Interviewer: The target is a bacterial YCII-related domain-containing protein, and the binder is a nanobody.

Target sequence: MKYMLLLGADDETPEVDIAAECVAWSADLGARHLLAMGLYPPAEATTVRVRDGEVLVTDGPFAETKEQMGGVSVIECDSADEARKIAATHPWARYGMIEVRQLLG

Starting design: EVQLVESGGGVVQPGGSLRLSCAASGFTISPYTMYWYRQAAGIERELIASIDDDGSTDYVDSVKGRFTISRDNSENTMYLQMNSLRAEDTGLYYCAAAVGVGKRYMPPALYWGQGTLVTVSS

Folding the sequences together gives this model.
């Protein structure tokens, strides 16, 4: 089963240099770590809608929440319980938050 | 699109030398910290060397003095010069890149290569 780990942050999330720890976490997972991608900050996002044939573009992310996504990881594991345990070991979990969502397929 | 490709692995006698390359495509390595990991049969990958975006390097004790990590941002490539090779250096060598900015709203992203095999045998 595949799970997406959505790595998020808010205004209280500290600036930390954890790239090395994230590489080590990924190395420990090996083949079970399918994807890791970072995102530029949510202030650089744009949101696109099409309504009545009109393209509407707004600045910023479509979610107007304090917690905003900054990166993603995809993992392979056997259960939702295992996915949550794996997410709890991710270095980012200590500073921000990680939403665990199962992928279709 | 985005990939890291290792090359330069091979078979070498103890005491010999090899130079590994890690070529990036689909992104530029300049803001990234670059890493060499190795994996011997039956054990987990281990970090052996790193080089940050300003050129600062770090090594594990077992390779210090024998291995040299370097980068050439104009060639979008990282290197590992391996000298005085030992049987214990045998393994699959992976490069990795992490965008080294753990800033608010930007958790690090990372990429892995597929590995190049180094065999040190007498």
């Amino acid at each position: 089963m595949k799970y997406m780990l959505l790595l998020g942050a808010d205004d209280e999330t500290p600036e930390v240099d954890i790239a090395a720890e994230c590489v080590a976490w990924s190395a420990d997972l090996g083949a079970r770590h399918l994807l890791a991608m970072g995102l530029y900050p949510p202030a650089e996002a744009t949101t696109v809608r099409v309504r009545d044939g009109e393209v509407l573009v707004t600045d910023g992310p479509f979610a107007e929440t304090k917690e905003q996504m900054g990166g993603v990881s995809v993992i392979e594991c056997d259960s939702a319980d295992e996915a949550r345990k794996i997410a709890a070991t991710h270095p980012w979990a200590r500073y921000g938050m990680i939403e665990v969502r199962q992928l279709l397929g | 699109e985005v990939q890291l490709v290792e090359s330069g692995g091979g078979v070498v006698q103890p005491g010999g030398s090899l130079r590994l390359s890690c070529a990036a495509s689909g992104f530029t390595i300049s803001p990234y910290t670059m890493y060499w990991y190795r994996q011997a049969a039956g054990i987990e990958r281990e970090l052996i060397a790193s080089i940050d975006d300003d050129g600062s390097t770090d090594y594990v004790d077992s390779v210090k003095g024998r291995f040299t990590i370097s980068r050439d941002n104009s060639e979008n490539t990282m290197y590992l010069q391996m000298n005085s090779l030992r049987a214990e250096d045998t393994g699959l060598y992976y490069c990795a890149a992490a965008v080294g900015v753990g800033k608010r709203y930007m958790p690090p992203a990372l990429y892995w290569g597929q590995g190049t095999l180094v065999t040190v045998s007498s």

How does the starting design sit?

Designer: Mostly through CDR3, its third binding loop. Binder Pro107 lies against target Leu7, Gly70 and Trp92, while Ala109 and Leu110 meet a target strand at Met37 and Ala36. Binder Tyr35, Tyr37, Ala98, Pro108 and Trp112 cover a target helix from Ala19 to Ala27. Numbering runs sequentially along each chain, without an antibody scheme. All structures and changes in binding here are computed, not measured.

Interviewer: Binder Ala109 rests on target Met37. Would you class Ala109→Asn as stronger, weaker or unchanged?

Designer: Stronger, by prediction. Asn109 keeps that contact and hydrogen-bonds to the backbone of target Gly38, while binder Leu110 gains a backbone hydrogen bond with target Ala36. The short amide probably helps fasten the loop along the strand. This becomes the working design, the basis for substitutions and comparisons until something beats it.

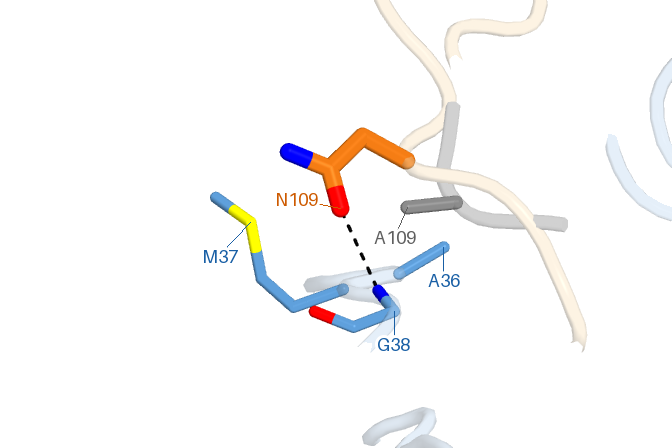
Ala109→Asn, with the old side chain gray, the new one orange, and target Ala36, Met37 and Gly38 blue. Throughout, dashed lines are the polar contacts of just the one model drawn; the text follows the consensus of the predictions, so the two can differ.

Interviewer: In CDR3, Ala98 touches target Ala19, and Tyr105 grazes target Trp92. Does Ala98→Leu with Tyr105→Ile improve affinity?

Designer: No, predicted affinity drops sharply, and no reliable pose emerges. Leucine may crowd the helix, or position 105 may need its ring, but the pair doesn't separate those possibilities.

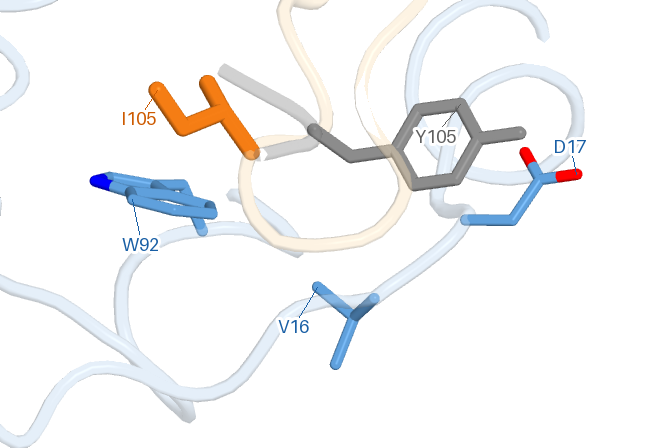
Tyr105→Ile laid onto the earlier pose, near target Val16, Asp17 and Trp92.

Interviewer: Tyr35, in CDR1, covers target Ala20 and Val23. In what direction, if any, would Tyr35→Ser move binding?

Designer: Far downward in the prediction, with the binder's placement uncertain. Serine is probably too small to shield that nonpolar face of the helix from water.

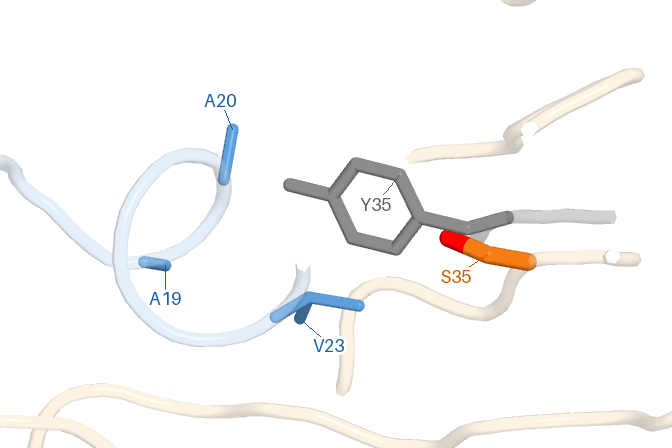
Tyr35→Ser beside target Ala19, Ala20 and Val23.

Interviewer: Binder Tyr105 skims target Trp92, and Pro107 sits against target Leu7 and Trp92. Does a design with Tyr105→Trp and Pro107→Ala hold on more tightly?

Designer: Seemingly yes, as modelled. Trp105 spreads across target Ala9, Asp10, Pro41, Pro42 and Gln68. Ala107 keeps proline's contacts and adds a backbone hydrogen bond with target Gly70. A broader ring could help, as could the backbone NH that proline lacks, so neither gets sole credit. Both enter the working design.

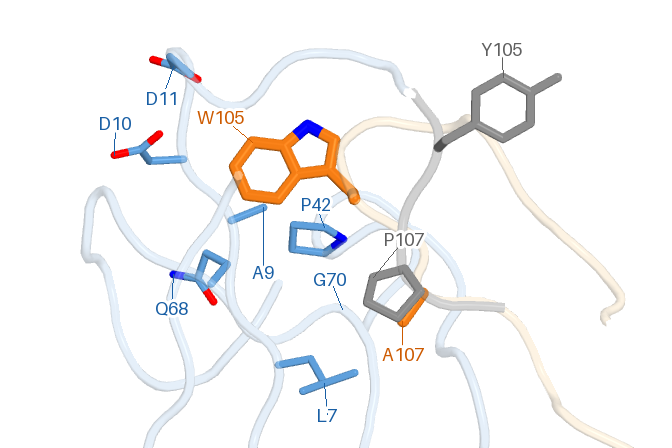
Tyr105→Trp and Pro107→Ala, with the old binder laid onto the new pose, near target Leu7, Ala9, Gln68 and Gly70.

Interviewer: In CDR3, Lys103 brushes target Glu15 and Trp92, and Met106 lies on target Tyr40 and Pro41. Is Lys103→Pro with Met106→Ile stronger, weaker or unchanged?

Designer: Predicted to be much weaker, without a dependable pose. Proline restricts the backbone and isoleucine branches close to it, so either might distort the loop.

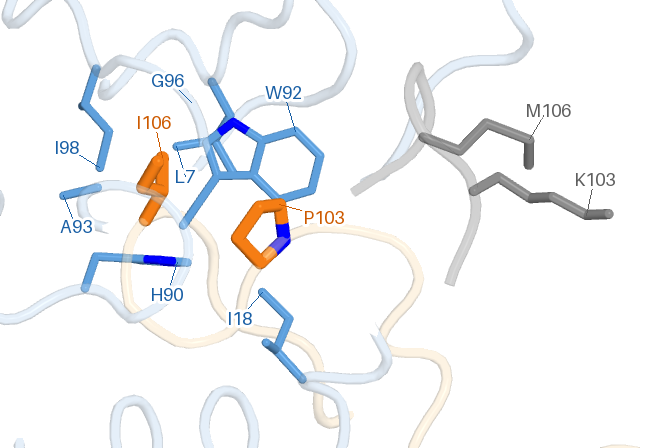
Lys103→Pro and Met106→Ile laid onto the earlier pose, near target Leu7, Ile18 and Trp92.

Interviewer: Tyr32, in CDR1, has no lasting target contact. Does affinity improve if Tyr32→Leu accompanies Lys103→Pro, at that same lightly engaged lysine?

Designer: No, computed affinity falls steeply, and the complex has no clear arrangement. Proline at 103 is the shared suspect in these two designs, though neither isolates it.

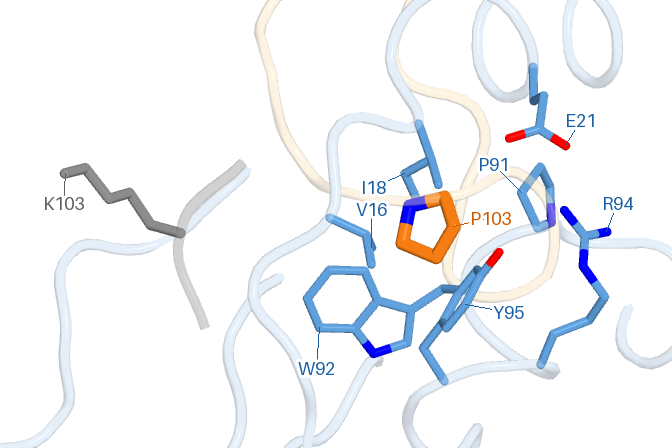
Lys103→Pro laid onto the earlier pose, near target Val16, Ile18 and Trp92.

Interviewer: Binder Leu110 meets target Cys22 and Ala36, bonding to the latter backbone to backbone. Which way, if any, would Leu110→Asn move binding?

Designer: Downward, by prediction. Asn110 only grazes target Cys22, Val23 and Ala36, and the backbone bond is gone, although binder Pro108 gains contact with target Ile18 and Ala19. A polar amide probably suits this greasy spot between helix and strand poorly.

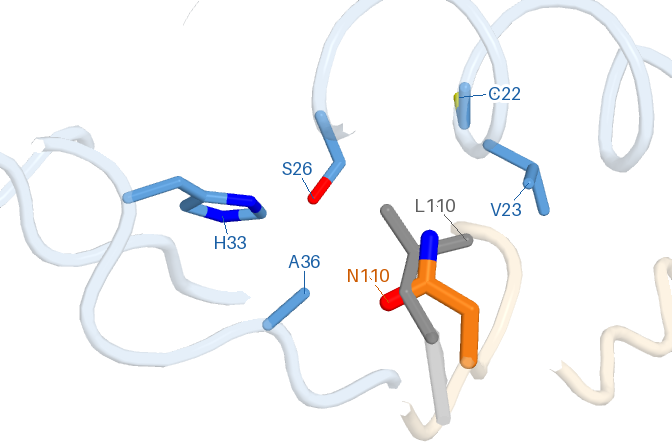
Leu110→Asn among target Cys22, Val23 and Ala36.

Interviewer: Back at the binder tyrosine over target Ala20 and Val23, does Tyr35→Ile give a tighter hold?

Designer: Seemingly not; the modelled grip loosens greatly, and no pose is trustworthy. Being nonpolar appears insufficient here, perhaps because isoleucine lacks the ring's reach and flat face.

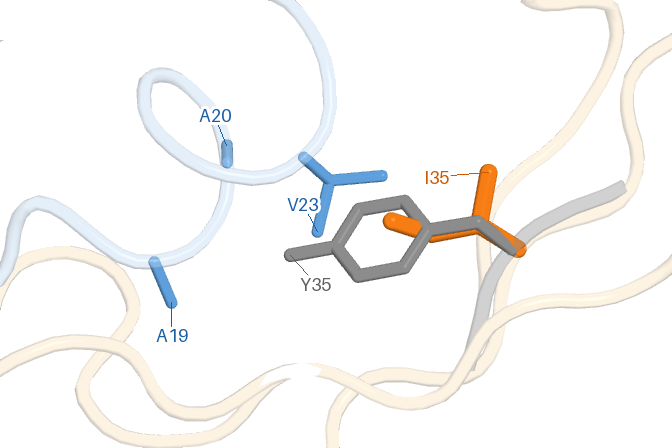
Tyr35→Ile laid onto the earlier pose, beside target Ala19, Ala20 and Val23.

Interviewer: Binder Lys103 makes only glancing contact with target Glu15 and Trp92. Where does Lys103→Ile fall: stronger, weaker or unchanged?

Designer: Weaker, as computed. Ile103 sits more fully against both residues, but the binder takes a different pose. Lysine's flexibility, or its charge near the acidic target loop, may matter more than close packing.

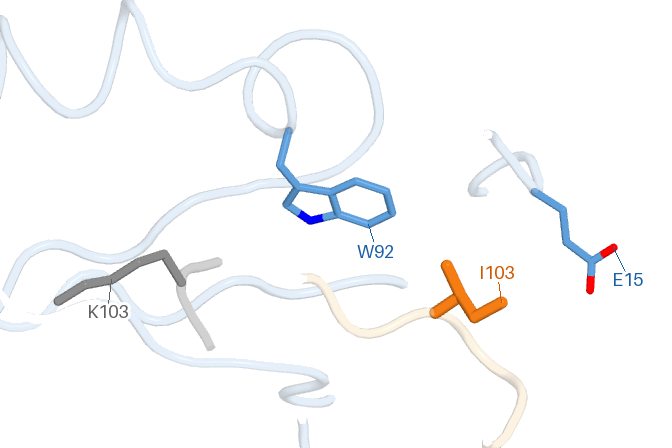
Lys103→Ile, with the old binder laid onto the new pose, near target Glu15 and Trp92.

Interviewer: Arg104, in CDR3, lies along target Asp11, Thr13 and Glu15, hydrogen-bonding to the Thr13 backbone. Does Arg104→Thr improve affinity when paired with Tyr35→Ile over the helix?

Designer: No, expected affinity drops a long way, with no convincing pose. Arginine looks well suited to that acidic loop, but Tyr35→Ile alone does similar damage, so the cost of losing Arg104 is unknown.

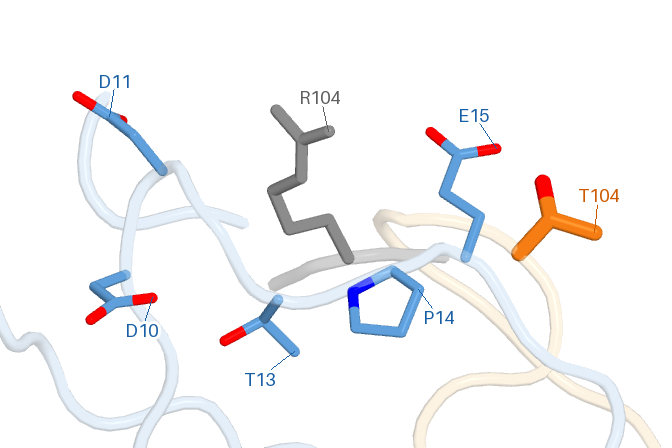
Arg104→Thr laid onto the earlier pose, near target Asp11, Thr13 and Glu15.

Interviewer: Binder Asn109 engages target Met37 and Gly38, and Leu110 engages target Cys22 and Ala36. In what direction would Asn109→Ile with Leu110→Phe take binding?

Designer: Steeply downward in the prediction. Ile109 touches both residues but cannot make the amide's hydrogen bond. Phe110 reaches target Val23, Ser26 and His33 as well, yet loses its backbone bond. Binder Arg104 also leaves target Thr13, and Ala107 leaves target Trp92, suggesting that the pair unseats the loop.

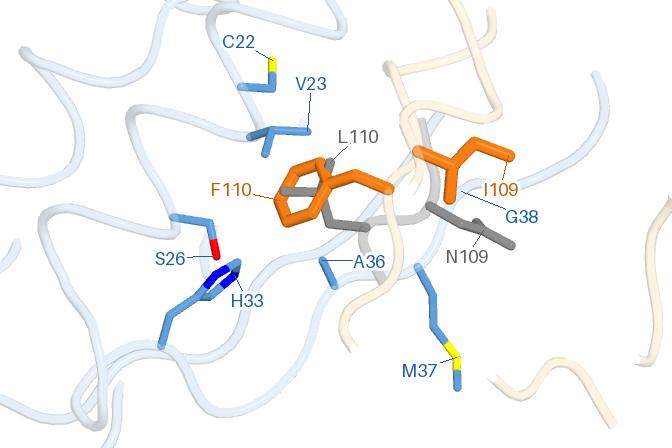
Asn109→Ile and Leu110→Phe among target Cys22, His33, Ala36, Met37 and Gly38.

Interviewer: Asn109→Tyr alone replaces the amide bonded to target Gly38. Does that design grip more tightly?

Designer: Seemingly not; its predicted grip is far looser, and its position is unresolved. The ring is probably too bulky to sit where asparagine meets the strand.

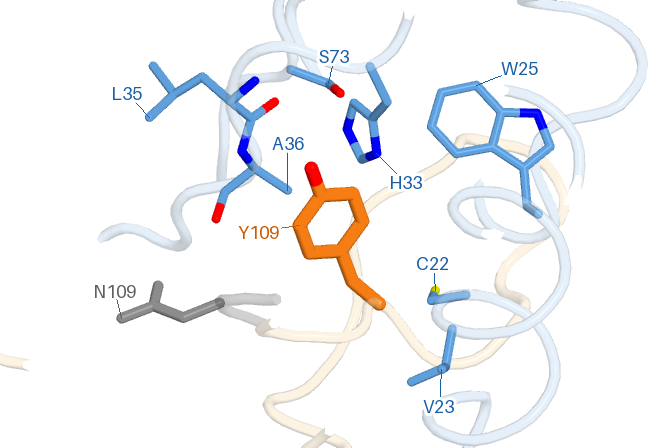
Asn109→Tyr laid onto the earlier pose, near target Cys22, His33 and Ala36.

Interviewer: Binder Met106 rests on target Tyr40 and Pro41. Would you call Met106→Tyr stronger, weaker or unchanged?

Designer: About unchanged, by prediction. Tyr106 keeps both contacts and adds target Leu39, while binder Ala107 loses target Trp92. This surface seems to accept either large side chain. The working design keeps methionine.

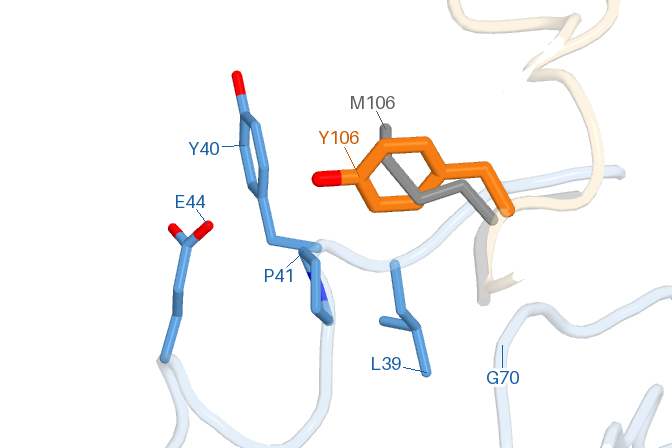
Met106→Tyr beside target Leu39, Tyr40 and Pro41.

Interviewer: Binder Trp105 spans target Ala9, Asp10, Pro41, Pro42 and Gln68, while Tyr111, also in CDR3, just reaches target Met37. Does Trp105→Tyr with Tyr111→Phe improve affinity?

Designer: No, modelled affinity drops. Tyr105 keeps the same partners and even adds a hydrogen bond to target Asp11, while Phe111 has no steady contact. The smaller ring at 105 or the missing hydroxyl at 111 could be responsible; the contacts don't settle it.

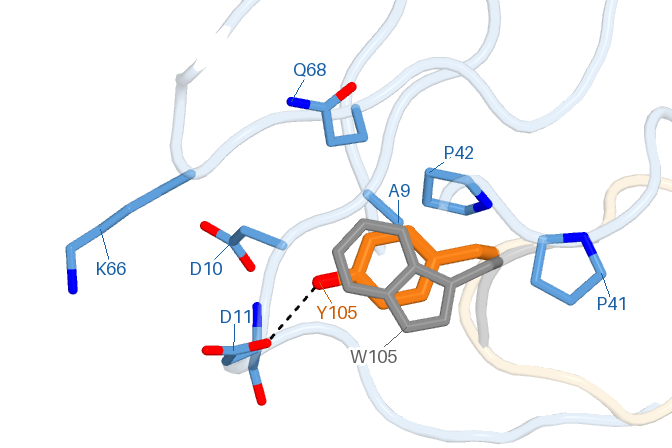
Trp105→Tyr among target Ala9, Asp10, Asp11, Pro41, Pro42 and Gln68.

Interviewer: Tyr35→Asn puts an amide in place of the ring over target Ala20 and Val23. Which way does binding move, if at all?

Designer: Far downward, as computed, with no credible placement. Serine, isoleucine and asparagine all fare badly, which suggests that this helix face favors a large aromatic side chain.

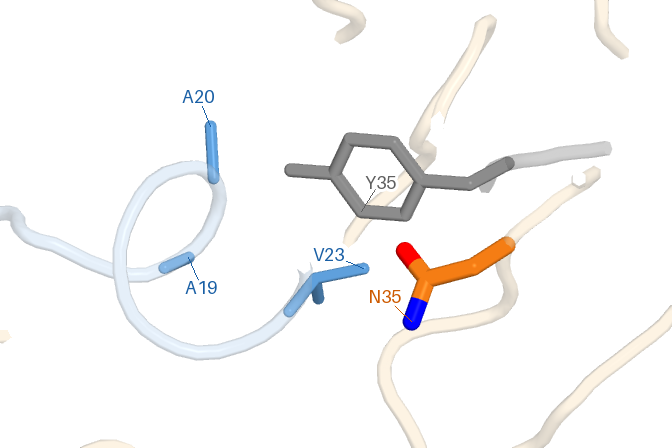
Tyr35→Asn beside target Ala19, Ala20 and Val23.

Interviewer: Binder Ala98 touches target Ala19, and Asn109 meets target Met37 and Gly38. Does Ala98→Val with Asn109→Gln tighten the hold?

Designer: Seemingly not; the predicted hold loosens greatly. Val98 still touches Ala19, and Gln109 hydrogen-bonds to the target backbone at Ala36, Met37 and Gly38. Other contacts appear too, but binder Leu110 loses target Cys22 and its backbone bond to Ala36, and Ala107 loses target Trp92. The longer amide may make its bonds at the expense of its neighbors' fit, though valine could share the blame.

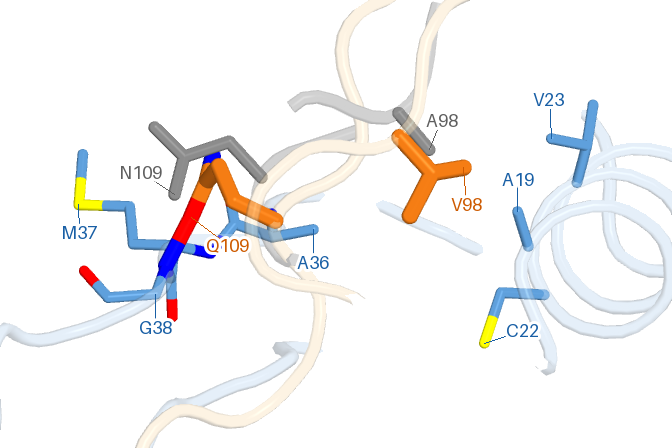
Ala98→Val and Asn109→Gln with target Ala19, Ala36, Met37 and Gly38.

Interviewer: With binder Leu110 sitting against target Cys22 and Ala36, is Leu110→Met stronger, weaker or unchanged?

Designer: Much weaker in the prediction. Met110 retains those contacts and the backbone bond, and extends to target Trp25 and His33, so the contacts don't explain the loss. Possibly leucine's compact, branched shape fits better than a longer, more flexible chain.

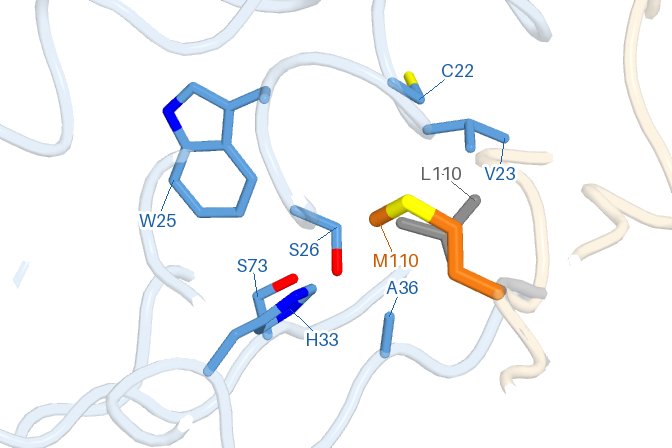
Leu110→Met among target Cys22, Trp25, His33 and Ala36.

Interviewer: In CDR3, Val99 has no consistent target contact, and Gly102 brushes target Glu15 and Val16. Does Val99→Arg with Gly102→Asp improve affinity?

Designer: Yes, predicted affinity improves. Arg99 only skims target Ala19 and Tyr40, and Asp102 lightly meets target Glu15, Val16 and Asp17. Elsewhere, binder Pro108 gains target Ile18 and Ala19, and Tyr111 settles onto target Met37, while binder Tyr35, Ala98 and Leu110 lose target Ala20, Ala19 and Cys22, respectively. Aspartate beside an acidic loop is no obvious match, so the benefit may come indirectly, through the shape of CDR3. Both substitutions join the working design.

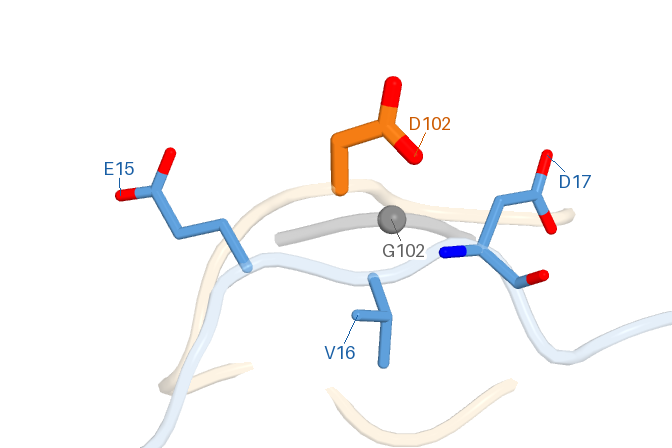
Gly102→Asp near target Glu15, Val16 and Asp17.

Interviewer: Binder Tyr111 now rests on target Met37, and Trp105 still covers the patch around target Ala9 and Pro41. In what direction would Trp105→Met with Tyr111→Glu move binding?

Designer: Sharply downward, as modelled, leaving no reliable pose. Two aromatic surfaces disappear and a charge arrives beside a nonpolar residue, so either substitution could be responsible.

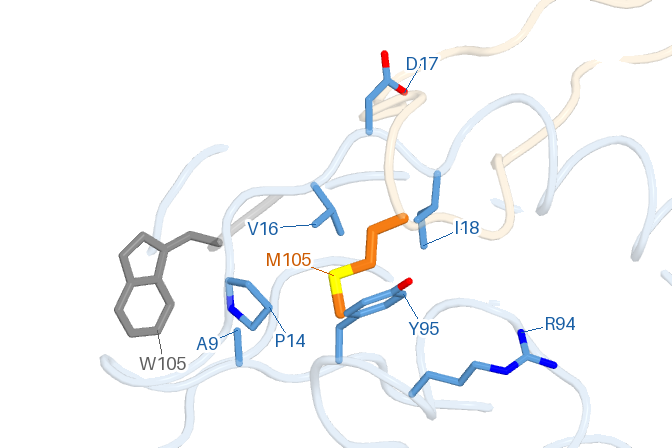
Trp105→Met laid onto the earlier pose, near target Ala9, Pro14, Val16 and Ile18.

Interviewer: Which design comes out best overall?

Designer: The one carrying Val99→Arg, Gly102→Asp, Tyr105→Trp, Pro107→Ala and Ala109→Asn. It is predicted to bind far better than the start, with moderate confidence in the modelled interface.

Final design: EVQLVESGGGVVQPGGSLRLSCAASGFTISPYTMYWYRQAAGIERELIASIDDDGSTDYVDSVKGRFTISRDNSENTMYLQMNSLRAEDTGLYYCAAARGVDKRWMAPNLYWGQGTLVTVSS

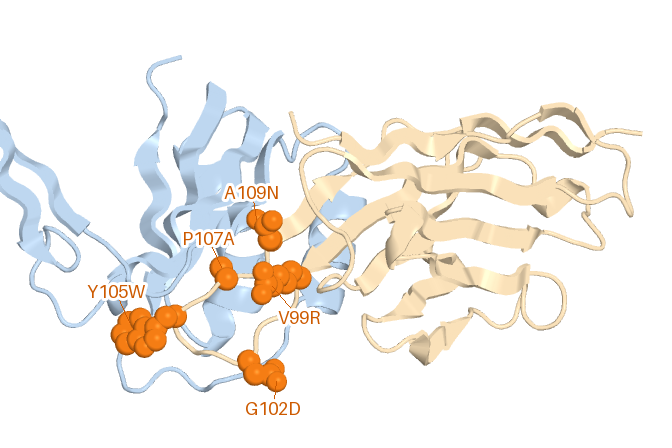
The whole final complex, with the target pale blue, the binder pale orange and the side chains that differ from the start as orange spheres.

Interviewer: What does this target want from a binder?

Designer: The predictions favor a CDR3 that hydrogen-bonds to the target's backbone: binder Ala107 to Gly70, Asn109 to Gly38, Leu110 to Ala36, and Arg104 to Asp11 and Thr13 in the acidic loop. Around those bonds they favor broad nonpolar cover, with binder Trp105 near target Pro41 and Pro42, methionine or tyrosine at 106, and Tyr111 on target Met37. Binder Tyr35, Tyr37, Pro108 and Trp112 cover the helix.

The clearest single-substitution evidence supports tyrosine at 35, a short amide at 109, leucine at 110 and lysine over isoleucine at 103. The gains at 99 and 102, and at 105 and 107, are supported only as pairs. The predictions disfavor smaller side chains at 35, a bulky ring at 109, polar or longer replacements at 110, and possibly proline at 103. They also warn against choosing a side chain just because it touches more of the target, since several designs gain contacts while losing predicted affinity.